# Antibody contacts with a CHC2-type zinc finger protein

An asparagine, set in a loop between a threonine and a cysteine, is the landmark of the site examined here on a zinc finger CHC2-type domain-containing protein from Ktedonobacterales. All structures are models, and every effect on binding comes from calculation rather than experiment.

Target: MTPEPLAFPRAARSTTTGLIAWVNEELDLRDVVEKTRPETALRDAGKGCIGWCPWHDDTSAQSDGTPGTPSLYVVRDKLHGWSWRCLSTNCGANSGPMHHAFDWLLWHCAGQLPQAMALANEWKGQRDE

Starting antibody Fv: VH: QVQLQQSDAELVKPGASVKISCKASGYDDEVFANHWAKQKPEQGLEWIGYIEAVLGITKYNEKFKGKATLTADKSSSTAYMQLNSLTSEDSAVYFCKREGDPHWGQGTTLTVSS VL: DIQMTQSPASLSVSVGETVTITCRASENLEGNLAWYQQKQGKSPQLLVYAAKNLRDGVPSRFSGSGSGTQYSLKINSLQSEDFGSYYCQHENDNVWTFGGGTRLEIK

This is the structural model for those sequences.
């Protein structure tokens, strides 16, 4: 059985809660991804990280047997902070607005906002110690 | 609002080269990846290649290796395709498409005529 | 190299009819198959991704189905705005393959 791509509503970019902003602005998305979805097997790739997308079957080799390129991109710049996207054209995580760190938590929690907020609260409490 | 704006139509002589541009605006995404496709009049779509500018990845349809060269300038949000050694078989509309949204450029018509 | 055969190549139909367009592949696509609509003189527009998922805003009269090597796009109760060309498309590791297209014309 081939798993279907996940397609959840993304958190609105205009959300102004302090906790969502803290996640997007203060957390290292690489650590978030590794902590929540270690199967991505993130690795450095110069100006960012690449890994296996957990939202579709990303393990296929090319037709000539050479390994494919992992589809999950995790990147950072000064202006936009951490962002991520799957570059597989037909994956649900490919399209839509830019994905930030809180969007990763939401996707990890299958779109369940209370669960994503609870994780963020837990991590903020740990960091403030 | 995201827009992909391609350069204007070109009329060129056989043997020449042309460079088609595809500029993204209104897009707030650091992942910069584009596909290019060719469509001859009343014919189907044909994939040319792919460029991803964050990690410097390119992939080409074997048919277009040597014909097309893909480059990008991330600072100007512009992808480029150069077509070399033009013949009448290169007369077509060329589209760019950006990964991340279902945005396609408006197409650039290339006419190769003696 | 993946070969994708789309049928029919063209079809003349009337408003209100139901049509099915098929796409057959030389190997298992594992559901990685999209459908595009292209109206004359315009850029392609995505209708269906991952074989059966409608893009937001696409009317429910469109549906995608299939698995393995055979996929279909069905259009129930055609509307006048549905005429144009349709393409199936597969992606693997950022390499695209298009079907040959289906031209849908008003009878």
């Amino acid at each position: 059985m081939t798993p279907e791509p996940l397609a959840f509503p993304r958190a609105a970019r205009s959300t102004t809660t302090g906790l969502i902003a803290w996640v997007n602005e203060e957390l290292d998305l690489r650590d978030v991804v590794e902590k929540t979805r270690p199967e991505t097997a993130l690795r450095d790739a110069g100006k960012g990280c690449i890994g296996w997308c957990p939202w579709h079957d990303d393990t296929s080799a090319q037709s000539d047997g050479t390994p494919g390129t992992p589809s999950l991109y995790v990147v950072r710049d000064k202006l936009h902070g951490w962002s991520w996207r799957c570059l597989s054209t037909n994956c649900g995580a490919n399209s839509g607005p830019m994905h930030h760190a809180f969007d990763w938590l939401l996707w990890h929690c299958a779109g369940q906002l209370p669960q994503a907020m609870a994780l963020a609260n837990e991590w903020k409490g740990q960091r403030d110690e | 609002q995201v827009q992909l704006q391609q350069s204007d139509a070109e009329l060129v002589k056989p043997g020449a080269s042309v460079k088609i541009s595809c500029k993204a605006s209104g897009y707030d995404d650091e992942v910069f990846a584009n596909h290019w496709a060719k469509q001859k009049p009343e014919q189907g779509l044909e994939w040319i290649g792919y460029i991803e500018a964050v990690l410097g990845i390119t992939k080409y349809n074997e048919k277009f290796k040597g014909k097309a060269t893909l480059t990008a300038d991330k600072s100007s949000s512009t992808a480029y395709m150069q077509l070399n050694s033009l013949t009448s078989e290169d007369s077509a509309v060329y589209f760019c498409k950006r990964e991340g949204d279902p945005h396609w450029g408006q197409g650039t018509t290339l006419t190769v005529s003696s | 190299d993946i070969q994708m055969t789309q049928s029919p190549a063209s079809l003349s139909v009337s408003v209100g009819e139901t049509v099915t367009i098929t796409c057959r592949a030389s190997e298992n696509l594992e559901g990685n198959l999209a459908w595009y609509q292209q109206k004359q003189g315009k850029s392609p527009q995505l209708l269906v991704y991952a074989a059966k998922n409608l893009r937001d805003g696409v009317p429910s009269r469109f549906s995608g189905s299939g698995s393995g090597t055979q996929y279909s796009l069905k259009i129930n109760s055609l509307q006048s705005e549905d005429f144009g060309s349709y393409y199936c498309q597969h992606e693997n590791d950022n390499v695209w393959t298009f079907g040959g297209g289906t031209r849908l014309e008003i009878k």

Numbering is sequential along each chain. Antibody residues are marked HC (heavy chain) or LC (light chain); unmarked residues, such as that asparagine, Asn90, belong to the target. The starting Fv is the first lead.

## Mutant 1

The changes are LC Asn32 to Gln, LC Tyr49 to Gln and LC Asp93 to Glu. Respectively, the original residues hydrogen-bond to Asn90, graze Gly92, and bond to Gln62 and Thr69.

Predicted affinity falls sharply. The complex cannot be modelled reliably, so the cause remains open.

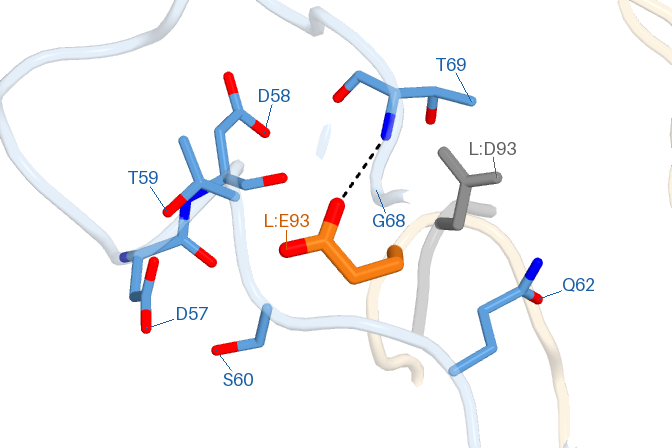
LC Asp93 to Glu near Gln62 and Thr69, with the old side chain gray, the new one orange and target residues blue. These views use one predicted model apiece and draw its polar contacts as dashes; a bond that most other predictions lack is treated as absent in the text.

## Mutant 2

HC Tyr50 to Phe and HC Lys59 to Glu alter marginal contacts, while LC Asn94 to Thr replaces a hydrogen-bond partner of the Leu87 backbone.

The result is a large predicted loss, with no trustworthy pose to explain it.

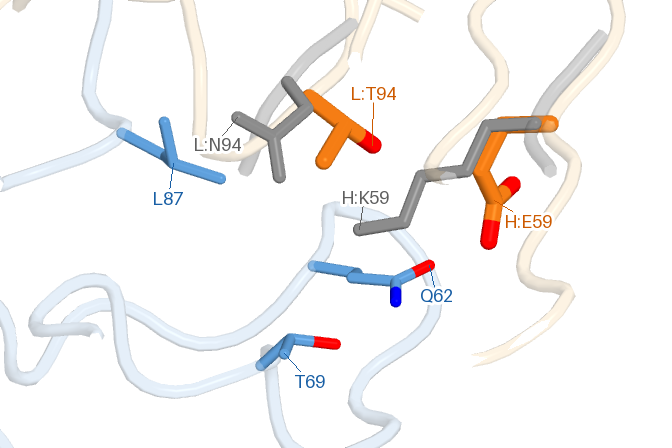
HC Lys59 to Glu and LC Asn94 to Thr, overlaid on the earlier pose beside Gln62, Thr69 and Leu87.

## Mutant 3

This mutant combines HC Asp28 to Leu, LC Glu30 to Asn and LC Asn94 to Arg. The aspartate rests on His80, the glutamate lies near Asp57, and the asparagine bonds to the Leu87 backbone.

Predicted affinity rises, making this the current lead. LC Arg94 lies against Thr69 and hydrogen-bonds to Ser71 and the Pro70 backbone, while HC Leu28 meets Met98. Arginine's reach, a hydrophobic contact and relief of repulsion from Asp57 may all contribute.

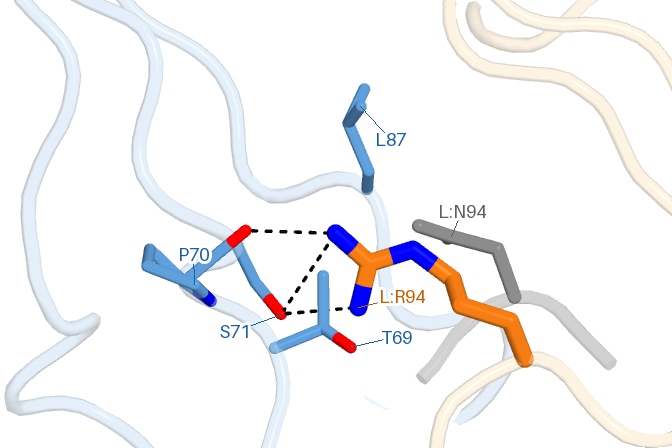
LC Asn94 to Arg with Thr69, Pro70, Ser71 and Leu87.

## Mutant 4

HC Leu28 to Asp, HC Glu99 to Asp and LC Asp93 to Asn alter contacts with Met98, Leu87 and the Gln62–Thr69 loop, respectively.

The combination is computed to be unfavorable. LC Asn93 keeps its loop contact, but HC Asp28 approaches the like-charged Asp77 and the shorter HC Asp99 scarcely reaches Leu87, suggesting repulsion and poorer packing.

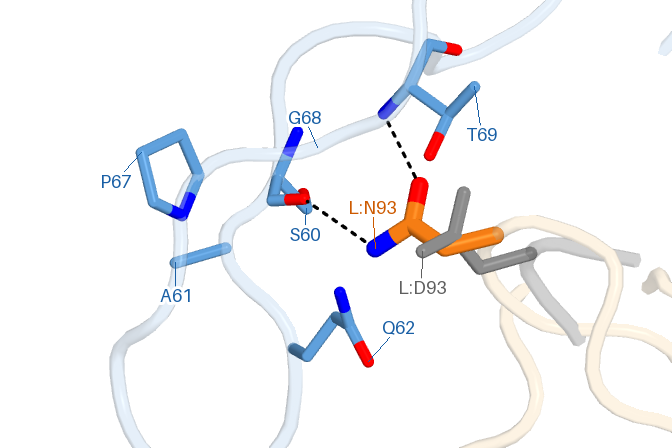
LC Asp93 to Asn beside Ser60, Gln62 and Thr69.

## Mutant 5

LC Asp93 to Asn returns, with LC Asn32 to Tyr and LC Asn92 to Arg. In the current lead, LC Asp93 bonds to Gln62 and Thr69, LC Asn32 brushes Pro5 and Asn90, and LC Asn92 lacks a lasting partner.

The set is predicted to be harmless but no better, and is not kept. LC Tyr32 settles against His56, Asp57 and Asn90, whereas LC Asn93 loses the Gln62 bond and LC Arg92 stays unengaged. Gains and losses may cancel.

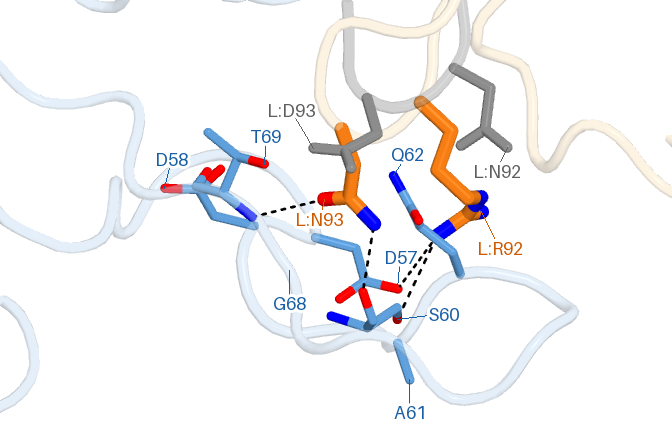
LC Asp93 to Asn and LC Asn92 to Arg near Asp57, Gln62 and Thr69.

## Mutant 6

HC Glu52 to Met, HC Asp101 to Ile and LC Glu91 to Asn remove three carboxylates. The first hydrogen-bonds to Tyr73, the second skims Gly96, and the third bonds to the Thr89 side chain and backbone.

Predicted affinity decreases greatly, and no dependable pose emerges. Lost hydrogen bonds are a plausible cause.

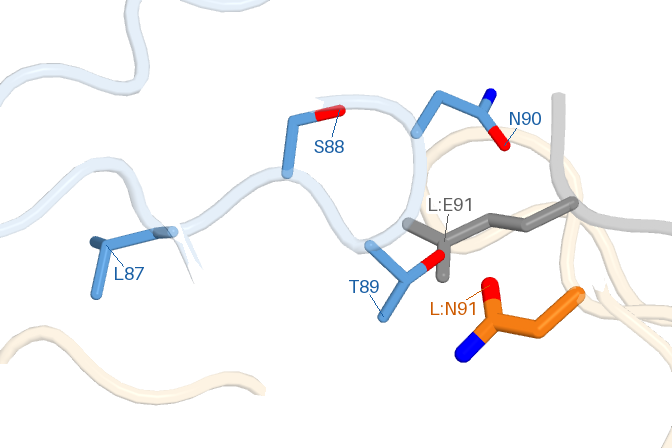
LC Glu91 to Asn beside Ser88, Thr89 and Asn90.

## Mutant 7

HC Glu52 to Leu replaces the same Tyr73 partner. It accompanies LC Leu33 to Phe, at the fringe of Asn90, and LC Ala50 to Val, directly against that residue.

The changes are predicted to be very harmful. The pose shifts and HC Leu52 leaves Tyr73, although LC Val50 contacts Pro5, Asn90 and Cys91. Added bulk near Asn90 may displace the antibody.

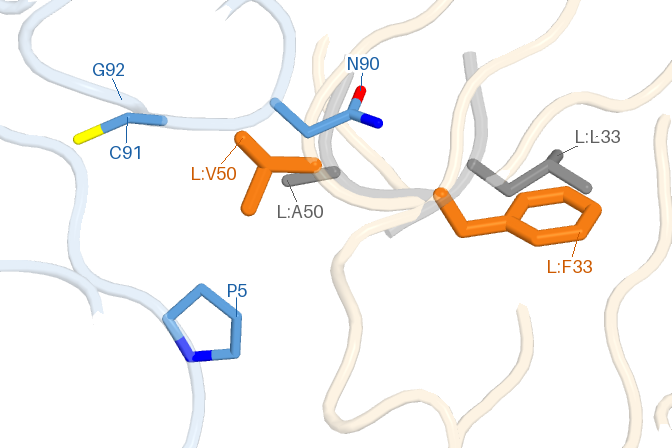
LC Ala50 to Val and LC Leu33 to Phe with Pro5, Asn90 and Cys91.

## Mutant 8

HC Val31 to Pro, LC Ala50 to Pro and LC Lys52 to Thr affect, in turn, packing against Val75 and Leu87, a backbone hydrogen bond to Asn90, and a salt bridge with Glu4.

A large predicted loss follows, without a reliable model. Proline restricts the backbone and lacks an amide hydrogen, so it could disturb either loop.

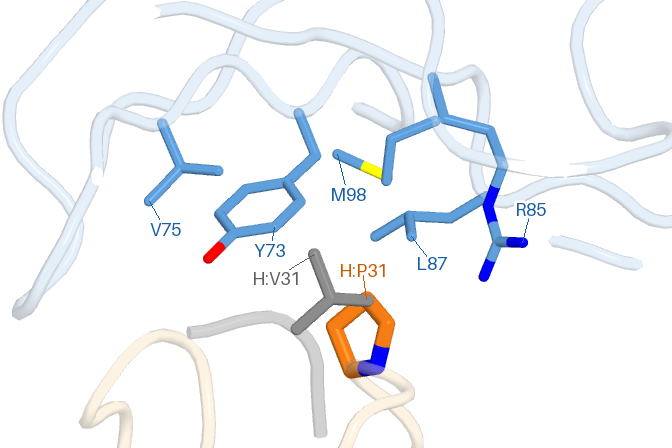
HC Val31 to Pro near Tyr73, Val75 and Leu87.

## Mutant 9

HC Gly100 to Leu and LC Asn32 to Arg enlarge residues lightly touching Arg85 and Asn90, respectively. LC Tyr49 to Glu replaces a framework ring resting on Ala7 and Gly92.

Predicted affinity falls steeply. In a shifted pose, HC Leu100 meets Arg85 and Leu87, LC Arg32 bonds to Ser88, and LC Glu49 bonds to Ser95. These apparently cannot offset losses elsewhere, including a bond from LC Glu91 to Thr89.

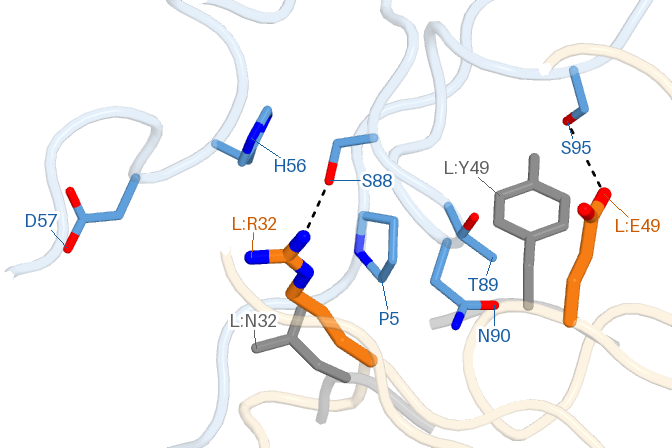
LC Tyr49 to Glu and LC Asn32 to Arg with Ser88, Asn90 and Ser95.

## Mutant 10

HC Ala33 to Gly, at a residue grazing Leu87, joins LC Asn32 to Tyr and LC Asp93 to Asn, whose original residues brush Asn90 and hold the Gln62–Thr69 loop, respectively.

The predicted gain is large, and this becomes the current lead. The antibody repositions: LC Tyr32 lies against Pro3, Glu4, Pro5 and His56 and bonds to the Pro3 and Asp57 backbones. LC Asn93 bonds to Pro67 and Thr69, and HC Asp29 reaches Lys47.

Mutant 5 shares both LC changes, so the difference lies in adding HC Gly33, omitting LC Arg92, or both. The glycine makes no stable contact, but its flexibility may permit the new fit.

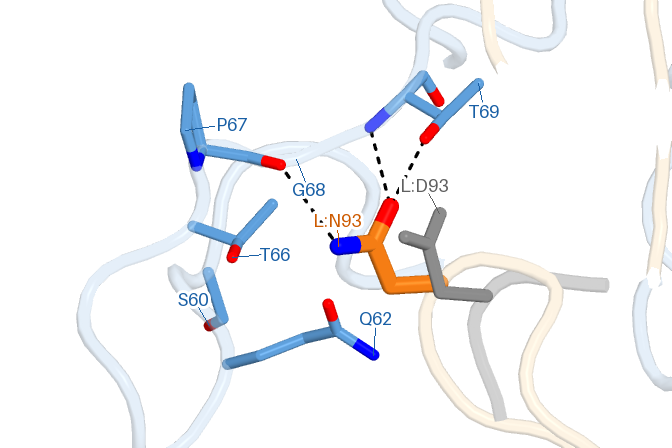
LC Asp93 to Asn beside Pro67, Gly68 and Thr69.

## Mutant 11

The changes are HC Asp29 to Phe, HC Leu55 to Asp and HC Asp101 to Gly. In order, the old residues bond to Lys47 and Tyr73, cover Ile50, and bond to the Gly96 backbone.

This is computed to be strongly unfavorable. HC Asp55 gains a salt bridge with Arg43, but HC Phe29 disengages and the Gly96 bond disappears, probably outweighing it.

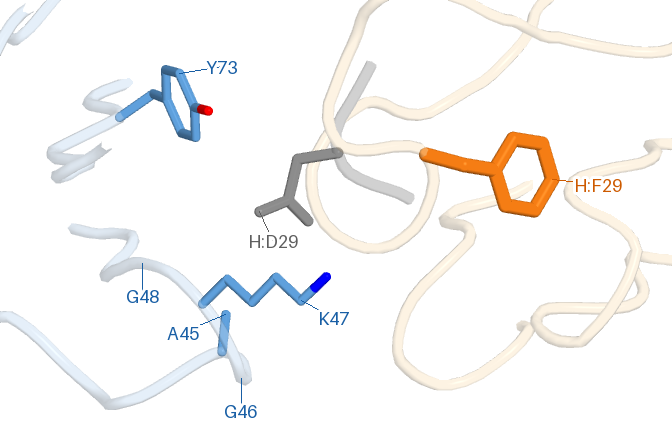
HC Asp29 to Phe near Gly46, Lys47 and Tyr73.

## Mutant 12

HC Asp101 to Asn neutralizes the Gly96 partner, while LC Asn30 to Leu and LC Leu33 to Val alter faint contacts near Pro3 and Asn90.

Predicted affinity decreases markedly. Neither HC Asn101 nor LC Leu30 holds the target, and HC Asp29 loses Lys47. The Gly96 backbone may prefer a charged acceptor.

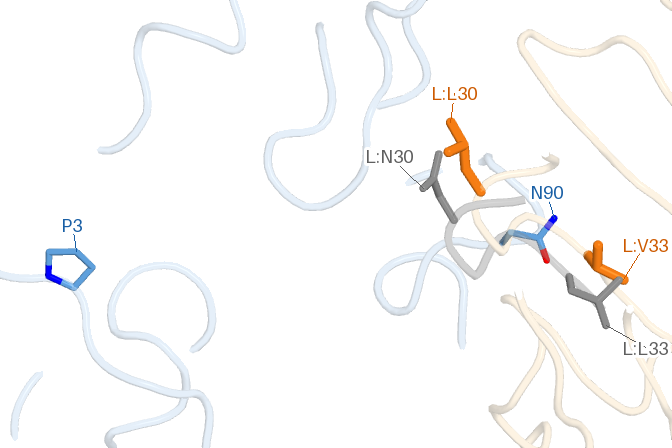
LC Asn30 to Leu and LC Leu33 to Val with Pro3 and Asn90.

## Mutant 13

HC Leu55 to Phe, LC Tyr32 to Phe and LC Leu33 to Phe replace residues that cover Ile50, bridge Pro3 and Asp57, and skim Asn90.

The predicted loss is large. HC Phe55 adds contacts with Arg43 and Ala45, and LC Phe32 retains Pro5 and His56 but forfeits the bridging hydrogen bonds. The missing hydroxyl is a likely contributor.

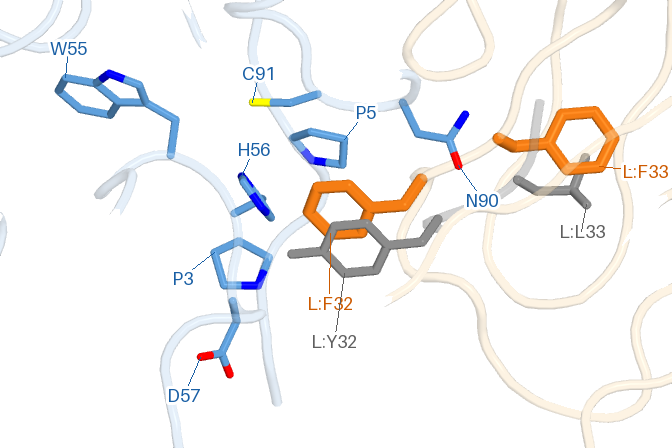
LC Tyr32 to Phe and LC Leu33 to Phe near Pro3, His56, Asp57 and Asn90.

## Mutant 14

LC Tyr32 to Val and LC Leu33 to His revisit that bridge and its neighbor. LC Tyr49 to Trp enlarges a ring lying along Asn90, Cys91, Gly92 and Ser95.

Together they are predicted to be very harmful. LC Trp49 loses Ser95, and LC Val32 contacts only Asn90, presumably being too short and nonpolar to replace tyrosine.

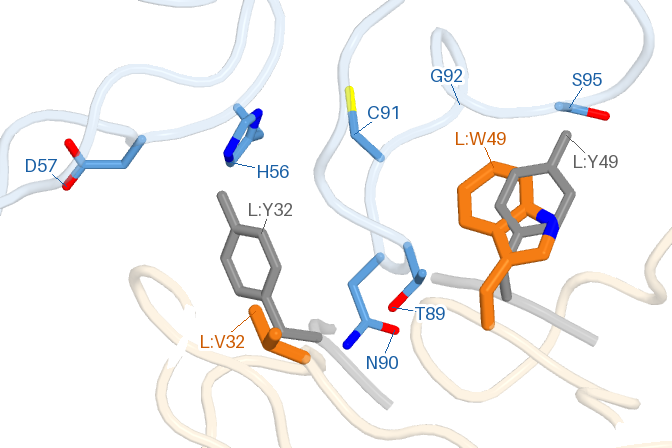
LC Tyr49 to Trp and LC Tyr32 to Val with His56, Asn90 and Ser95.

## Mutant 15

HC Asp101 to Ala, LC Asn93 to Asp and LC Trp96 to Asp change the Gly96 partner, the Pro67 and Thr69 partner, and a ring just reaching Thr89.

Predicted affinity falls substantially. LC Asp93 regains Gln62, but the other new residues find no partner and HC Asp29 releases Lys47. Removing tryptophan might also weaken packing between the antibody chains.

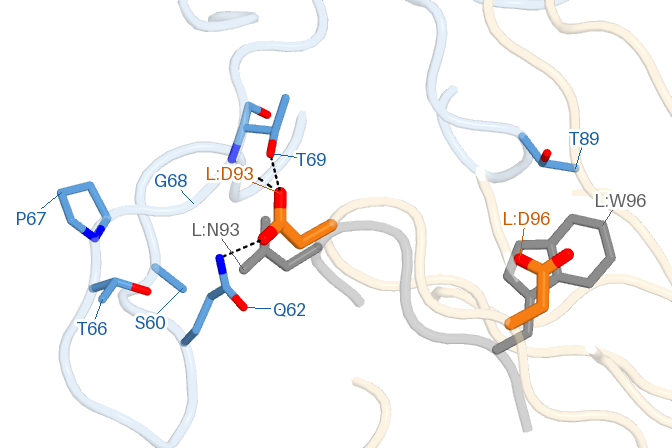
LC Asn93 to Asp and LC Trp96 to Asp near Gln62, Thr69 and Thr89.

## Mutant 16

HC Phe32 to Leu replaces a ring against Tyr73, Arg85 and Leu87, and LC Tyr49 to Ser another along the Asn90 loop. LC Asn93 to Arg changes the Pro67 and Thr69 partner.

The outcome is a predicted loss. LC Arg93 forms a salt bridge with Asp57, but HC Leu32 loses Arg85 and LC Ser49 contacts only Thr89. Reduced aromatic packing may outweigh the new charge pair.

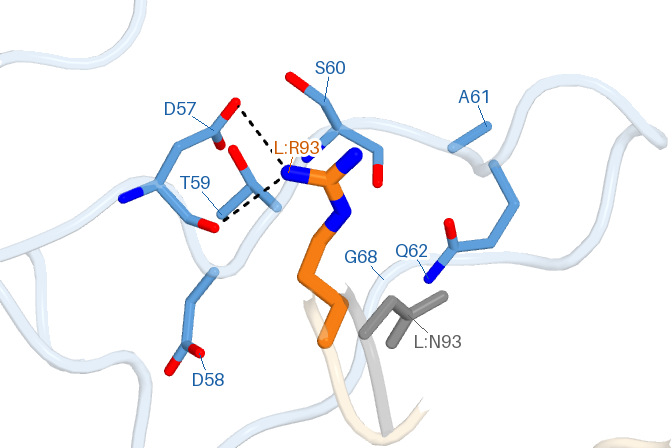
LC Asn93 to Arg beside Asp57, Asp58 and Ser60.

## What the predictions favor

The best design is mutant 10, which also carries the changes of mutant 3. Its modelled interface is confident, and its predicted binding is far better than that of the starting Fv.

Final design: VH: QVQLQQSDAELVKPGASVKISCKASGYLDEVFGNHWAKQKPEQGLEWIGYIEAVLGITKYNEKFKGKATLTADKSSSTAYMQLNSLTSEDSAVYFCKREGDPHWGQGTTLTVSS VL: DIQMTQSPASLSVSVGETVTITCRASENLNGYLAWYQQKQGKSPQLLVYAAKNLRDGVPSRFSGSGSGTQYSLKINSLQSEDFGSYYCQHENNRVWTFGGGTRLEIK

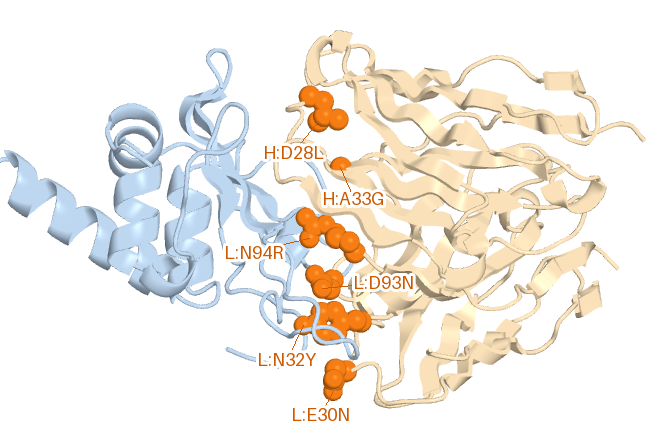
The final complex, with the target pale blue, the antibody pale orange and side chains that differ from the start as orange spheres.

Because changes arrive in groups, individual preferences remain inferences. On the LC, the predictions favor tyrosine at 32 to bridge Pro3 and Asp57, tyrosine at 49 and a small alanine at 50 around Asn90, and glutamate at 91 for Thr89. Asparagine at 93 and arginine at 94 supply hydrogen bonds along Pro67–Ser71.

On the HC, they favor aspartates at 29 and 101 facing the target backbone, phenylalanine at 32 against Tyr73, Arg85 and Leu87, leucine at 55 on Ile50, and possibly glycine at 33. They disfavor combinations that put proline in contact loops, add bulk at LC 33 or 50, or trade existing packing and hydrogen bonds for a new salt bridge.